# Fitting a minibinder to a RusA endonuclease

The target is a RusA family crossover junction endodeoxyribonuclease from Hyphomicrobiales, a member of a family that cuts four-way DNA junctions.

Target sequence: MTAALAKTGARRRGIGEPGEGAADAVAPSLPVSFTIPTPPSANHLFRNVKGVGRVKAKHYEDFQRMAVAAVRRQKVPSFDGRVILVFGIERMDDRSDIDNRLKGAIDALVVAGIIQDDRFVTALWAAWLPPANGLTHVIIAPATEPLRVEFRPATSGACGSWFLAPSNEGDHDGHQPQ

The binder is a 67-residue miniprotein built mostly of β-strands.

Starting binder: MKYKILKIIEIDNSKLKDGKYTKYEFEFEDKNGNKYEYTLYLSSSAREFKTFKIRFYDNGSVELKFQ

The predicted pose of the binder on its target:
Amino acid sequence: MTAALAKTGARRRGIGEPGEGAADAVAPSLPVSFTIPTPPSANHLFRNVKGVGRVKAKHYEDFQRMAVAAVRRQKVPSFDGRVILVFGIERMDDRSDIDNRLKGAIDALVVAGIIQDDRFVTALWAAWLPPANGLTHVIIAPATEPLRVEFRPATSGACGSWFLAPSNEGDHDGHQPQ
Amino acid sequence: MKYKILKIIEIDNSKLKDGKYTKYEFEFEDKNGNKYEYTLYLSSSAREFKTFKIRFYDNGSVELKFQ
């Protein structure tokens, strides 16, 4: 949920507020967390049409439309530069390869306008989550800042979640030689 | 906190967007003995950075930083 722009009475970031400088509402160091539907397997995104070439499968078009709607409902901002992605994928099928879900997830971010092109994805973490609602949990952050995340599994039938953790404080719990 | 790299694979874009990724599979174990597997994919665009650093914390969090 991106509620940072929900100020009542302000049409947009106030011009002239001390300290905001350039009205850069979405700073590169501000990670964002949201969900989309889990995409179809990469092997099933396209089909060949005689005389045309590769075209999107219908279920992939439907997925993309649903993912865009989800992104808009959650008011996910756009990122202009290189990013780090984290995907937590609720595992609804016990035989899927996680690699097969990544192409559709990245494509959805491009189609939704969150990133301009998949070439801006510098790094991607991926992990399965327990089965739940068929969602893919996304964290996106600028690649120019450290990104710290924590996975906390649920103790019941609910899936776990990735949590954003402070990246600028110098974490004290996990300080270890690398 | 313990971790180990299970494998390092260069993968084609057939399963990801256009571009090549190096895949790192990690296993780590938290202080309670729970084991987690994570996968990191570094794209060819990471060439604009000289290095990267992964830090694993005792509370199970993971930090990624490019330099």

The site spans two target strands, one around W125 and the other around V149, which pair with the binder's third and fifth strands. Nearby helices present D99, L102 and D107, and a loop supplies R82.

All structures and binding effects here come from computation, with nothing measured. Each variant is compared with the reference, the best design so far. Substitutions are always in the binder, and the residues they contact are the target's.

## The strands and their edges

The first variant combines K15Y and V62I. K15 forms a salt bridge with D97, rests against D99 and makes a backbone hydrogen bond with K103, while V62 lies on W125 and pairs with the backbone of V149. Predicted affinity is essentially unchanged. Y15 only grazes K103, so the lysine's contacts appear dispensable. I62, another β-branched residue suited to a strand, does the same job as valine.

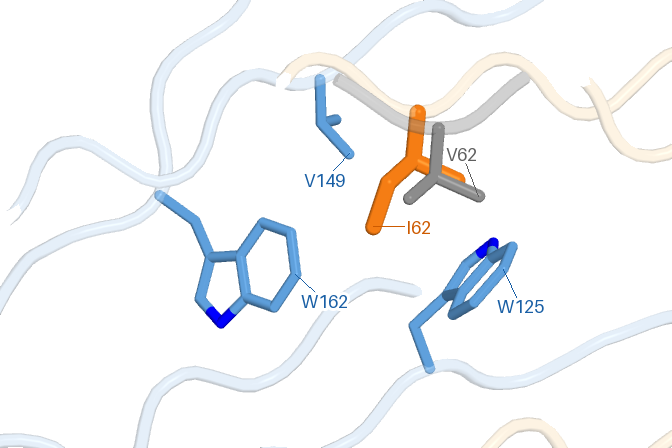
V62I beside target W125, V149 and W162, with the old side chain in gray, the new one in orange and target residues in blue. Dashes in these pictures mark polar contacts in a single prediction; some don't hold up in repeat predictions, and the text doesn't count them.

Y3L and K53L alter the periphery, where Y3 brushes Q178 and K53 has no stable partner. The prediction is about level. Neither leucine engages the target, and although binder Y57 and S61 let go of R148, there is no evident net cost.

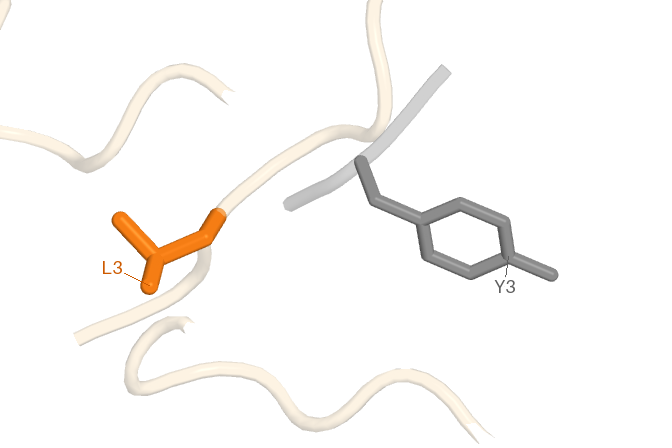
Y3L, with the old binder laid onto the new pose and no target residue close enough to draw.

Next come S43D, I54L and Y57L. S43 hydrogen-bonds to the backbones of V121 and T122, I54 touches W125, and Y57 leans on R148. Computed binding stays about the same. The pose shifts, and D43 keeps the T122 backbone bond while forming a salt bridge with R82, which binder E48 gives up. L54 leaves W125 and L57 hardly reaches R148. Exchanging one acidic partner of R82 for another may bring little gain.

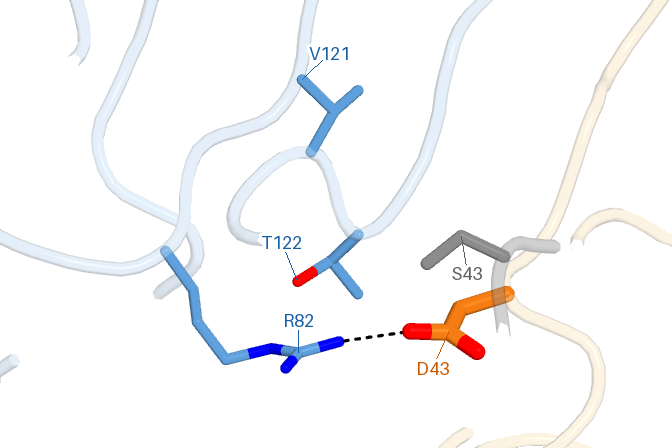
S43D with target R82, V121 and T122.

In S14V, I54V and N59D, the outgoing S14 has no steady contact, I54 touches W125, and N59 lies at the edge of R148 and E150. This set is predicted to improve binding and becomes the reference. V14 skims D99, V54 stays on W125, and D59 forms a salt bridge with R148 despite the like charge of E150 nearby. The new charge pair is a plausible contributor, though its effect cannot be separated from the valines'.

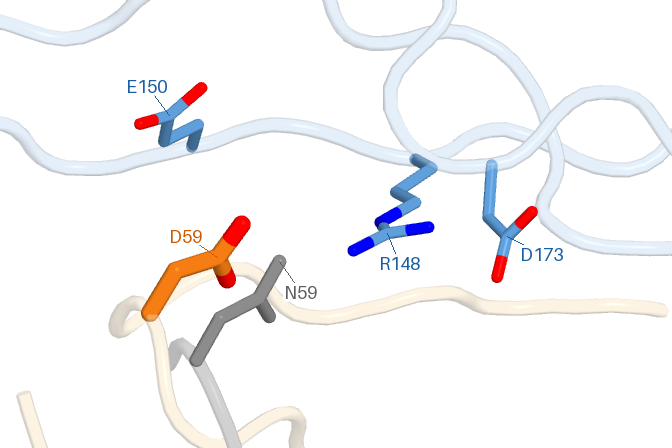
N59D with target R148, E150 and D173.

## Around the target's helices

Y21I, E37I and A46H replace residues with only glancing contacts: Y21 with D118 and V121, E37 with A127, and A46 with T122. Predicted affinity decreases sharply, and the binder has no reliable placement. Such light contacts do not explain the loss, which might instead reflect a disturbance of the binder's own fold.

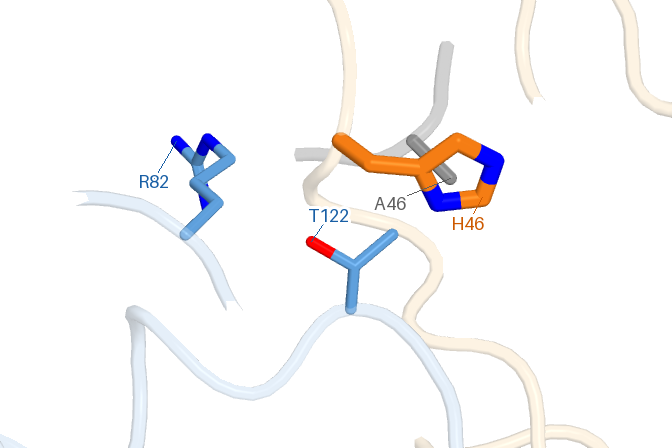
A46H with target R82 and T122.

L16N and Y57S remove a leucine that sits against L102 and a tyrosine that leans on R148. The pair comes out far behind in the prediction, with no dependable pose. Asparagine is a poor match for a hydrophobic helix surface, and position 57 has already accepted leucine, so L16N is the likelier cause, although untested alone.

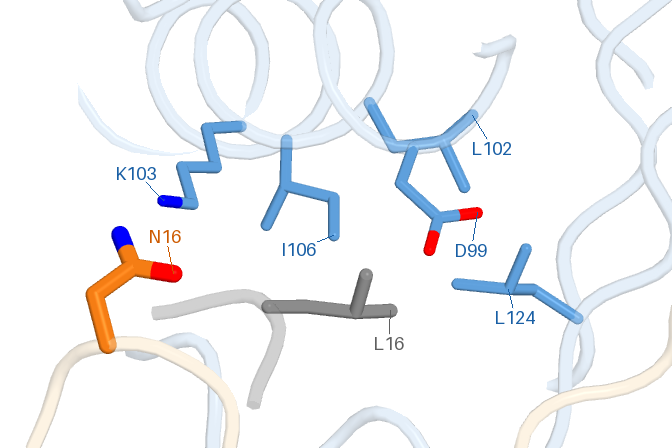
L16N laid onto the earlier design's pose, near target D99, L102, K103, I106 and L124.

Another variant pairs Y21H with Y36L. Y21 brushes D118 and V121, while Y36 lies against F151 and P153. The change is computed to be unfavorable. H21 has no lasting contact, L36 retains only F151, and binder D18 loses a backbone hydrogen bond to D118. Either tyrosine could matter, since the smaller replacements both touch less of the target.

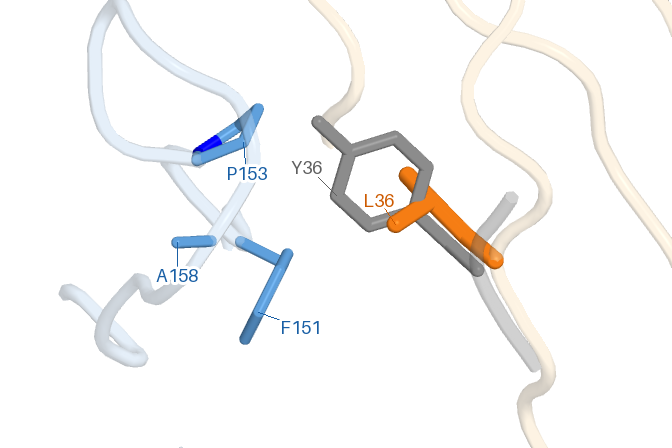
Y36L with target F151, P153 and A158.

M1L, Y21I and E48D change a terminal residue with no regular partner, the tyrosine near D118 and V121, and the glutamate bridging to R82. Together they are predicted to impair binding, and the pose is uncertain. A shorter acid might struggle to reach R82, but that bridge has been lost before without a net penalty. Suspicion falls more on position 21, whose replacement again accompanies a decline.

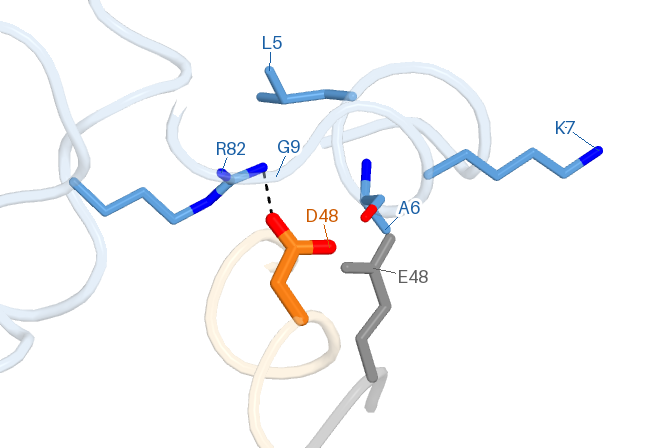
E48D with target R82 and the nearby L5, A6, K7 and G9.

## The paired strands and the R148 flank

Of the residues replaced by E27L, T39N and R47K, only T39 holds the target steadily, through a backbone hydrogen bond with A126. The variant comes out ahead in the prediction, and all three substitutions are carried forward. N39 preserves that bond, while L27 and K47 remain out of contact. Elsewhere, binder L16 gains D99 and K17 gains I106, as S43 loses its bond to V121. The benefit may be indirect, through a better-seated loop.

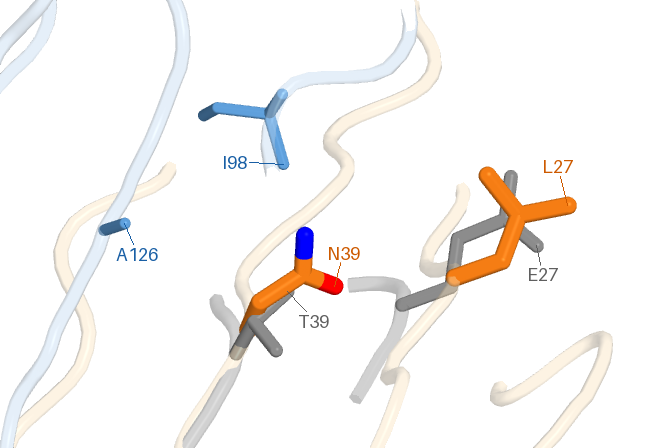
T39N and E27L with target I98 and A126.

K23M, L64S and F66D act on a salt bridge from K23 to D99 and on two hydrophobic contacts, L64 with W125 and F66 with A123. Predicted affinity drops steeply, and no trustworthy pose emerges. Serine and aspartate are ill suited to this nonpolar patch, and methionine cannot pair with an acid's charge. Any or all of these could be responsible.

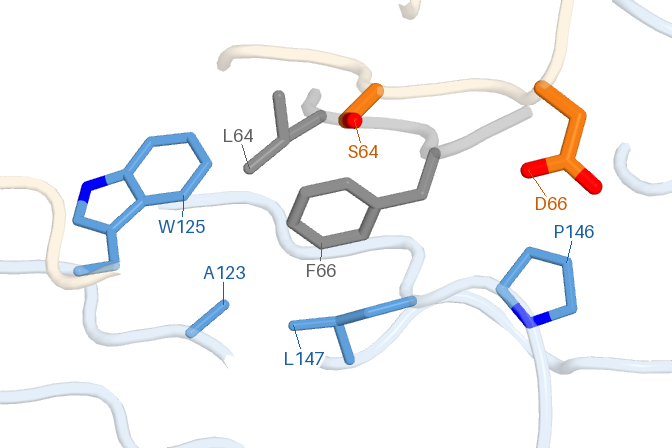
F66D and L64S laid onto the earlier design's pose, near target A123, W125, P146 and L147.

A46K and Y57E introduce charges where A46 touches T122 and Y57, in this reference, has no steady partner. The predicted effect is neutral. K46 only approaches R82, and E57 grazes R148 without forming a salt bridge. Binder K17 gains V110, while V62 and F66 slip off W125 and A123. The added charges probably sit too far out to count.

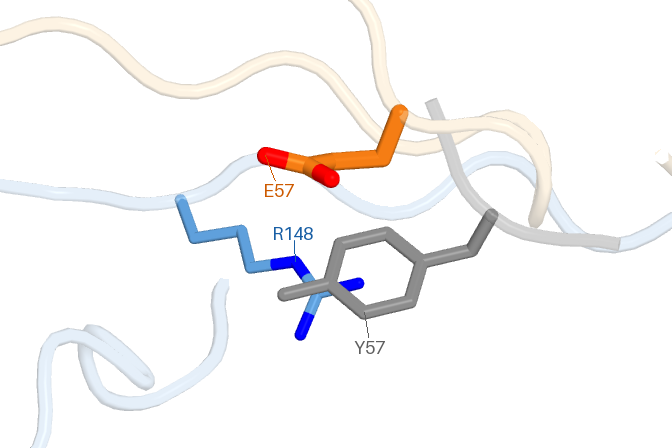
Y57E near target R148, with the old binder laid onto the new pose.

D59E, V62T and K65A follow. D59 now merely brushes P153, V62 lies on W125, and K65 has no consistent contact. The variant draws level in the prediction. E59 forms a salt bridge with R148, T62 keeps W125 and bonds to the V149 backbone, and A65 skims P146. Meanwhile, binder E48 loses its bridge to R82, so gains and losses may cancel.

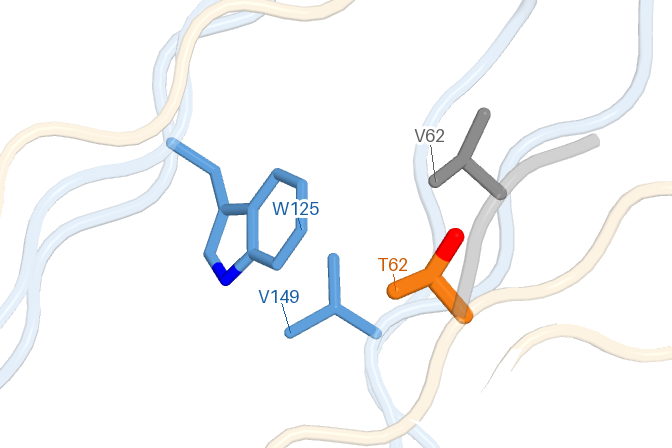
V62T with target W125 and V149.

Y57W, D59H and E63R remodel the same flank, where Y57 is free, D59 brushes P153 and E63 brushes R148. Predicted affinity hardly moves. In a shifted pose, W57 skims the stretch from E150 to P153 as well as Q176, while H59 and R63 find no stable partners. Even the acid at 59 seems optional in this setting.

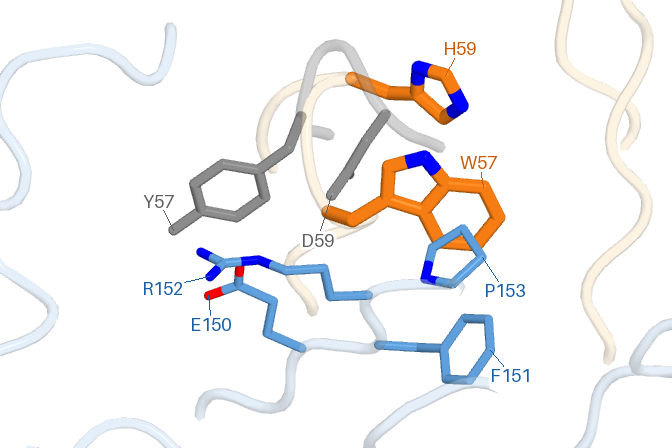
Y57W and D59H near target E150, F151, R152 and P153, with the old binder laid onto the new pose.

## The surface around W125 and F151

G19R, L40W and R55Y each bring in a large side chain. G19 makes a backbone hydrogen bond with D118, L40 lightly touches L124, and R55 grazes P177 and Q178. The combination is computed to be unfavorable. R19 rests against D118 and R119 without the hydrogen bond, W40 meets A123 and W125, and Y55 has no steady contact. The loop may need glycine's flexibility, or tryptophan may fit poorly between the sheets.

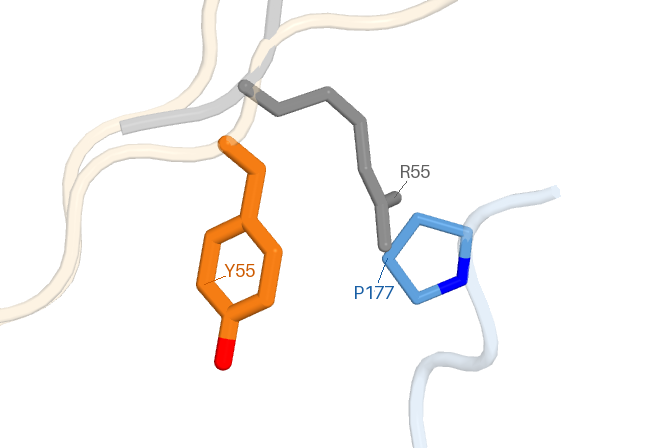
R55Y near target P177, with the old binder laid onto the new pose.

With L40A, L42R and F66Y, the outgoing L40 brushes L124, L42 brushes T122 and A123, and F66 sits on A123. Predicted affinity decreases. The pose shifts, leaving A40 against W125, R42 just reaching T122, and Y66 on I84, T122 and A123. These contacts offer no clear explanation, though losing the leucines could weaken the binder's hydrophobic interior. Position 40 has now accompanied a decline with both a larger and a smaller residue.

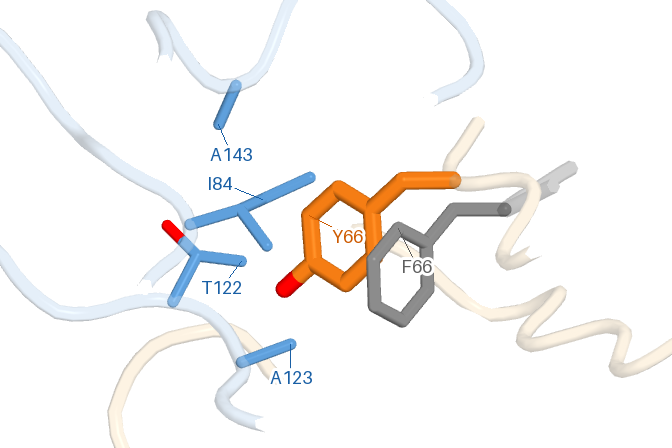
F66Y with target I84, T122, A123 and A143, the old binder laid onto the new pose.

Y38L and F52I exchange aromatic residues for aliphatic ones. Y38 contacts A127 and F151, whereas F52 has no regular target partner. The pair is predicted to improve binding greatly and becomes the reference. L38 nestles among W125, F151 and W162, where a compact, nonpolar side chain plausibly fits better than tyrosine with its hydroxyl. I52 stays clear of the target but could contribute through the binder's fold, so the credit remains shared.

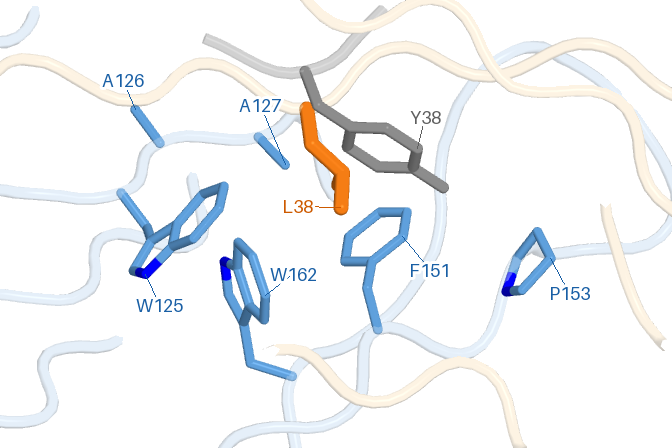
Y38L with target W125, A126, A127, F151, P153 and W162.

Y21W, Y36I and R55F replace the tyrosine that skims I106, D118, V121 and L124, the tyrosine on F151 and P153, and an arginine grazing P177. This variant falls far behind in the prediction. W21 presses on V121 and L124, I36 keeps both partners, and F55 brushes D173. Binder L16 loses I106 and D18 loses its backbone bond to D118, which suggests that the new residue at 21 may unsettle the neighboring loop.

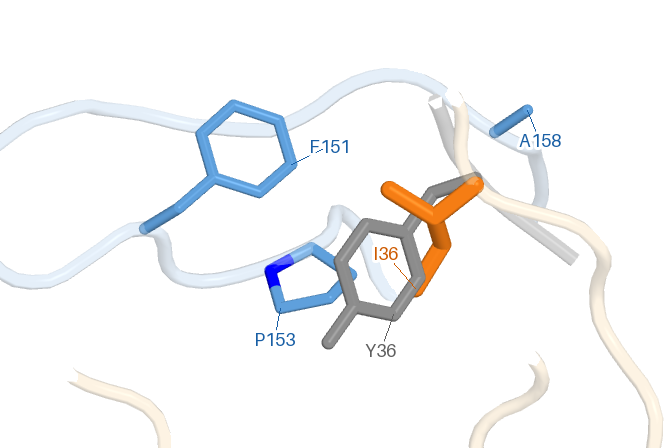
Y36I with target F151, P153 and A158.

## What this target wants

The best design carries S14V, E27L, Y38L, T39N, R47K, F52I, I54V and N59D. It comes out far ahead of the start in the prediction, with a confidently modelled interface.

Final binder: MKYKILKIIEIDNVKLKDGKYTKYEFLFEDKNGNKYELNLYLSSSAKEFKTIKVRFYDDGSVELKFQ

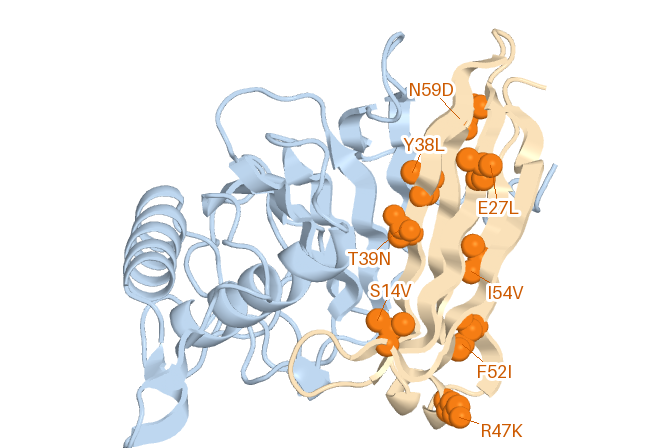
The final complex, with the target in pale blue, the binder in pale orange and side chains that differ from the start as orange spheres.

The predictions favor backbone pairing on both target strands: binder positions 39, 41 and 43 with A126, L124 and T122, and positions 62 and 64 with V149 and L147. Between them, the target's aromatic surface suits mostly nonpolar side chains. Binder L38 meets W125, F151 and W162, with F26, L40, V54 and V62 also on W125, while L64 and F66 cover I84. Position 62 accepts valine, isoleucine or threonine.

At the helices, the favored design keeps a hydrophobic L16 against target L102 and I106, and Y41 against D99 and L102. Its K17 and K23 pair with target D107 and D99. Binder acids at 48 and 59 complement target R82 and R148, though those bridges appear negotiable.

The predictions argue for keeping binder Y21, Y36, G19 and L40, and against small polar or acidic residues at 16, 64 and 66, with the caveat that each was changed only alongside others. Every variant replacing Y21 fares worse in the prediction, so a light contact alone is no sign that a position is free to change.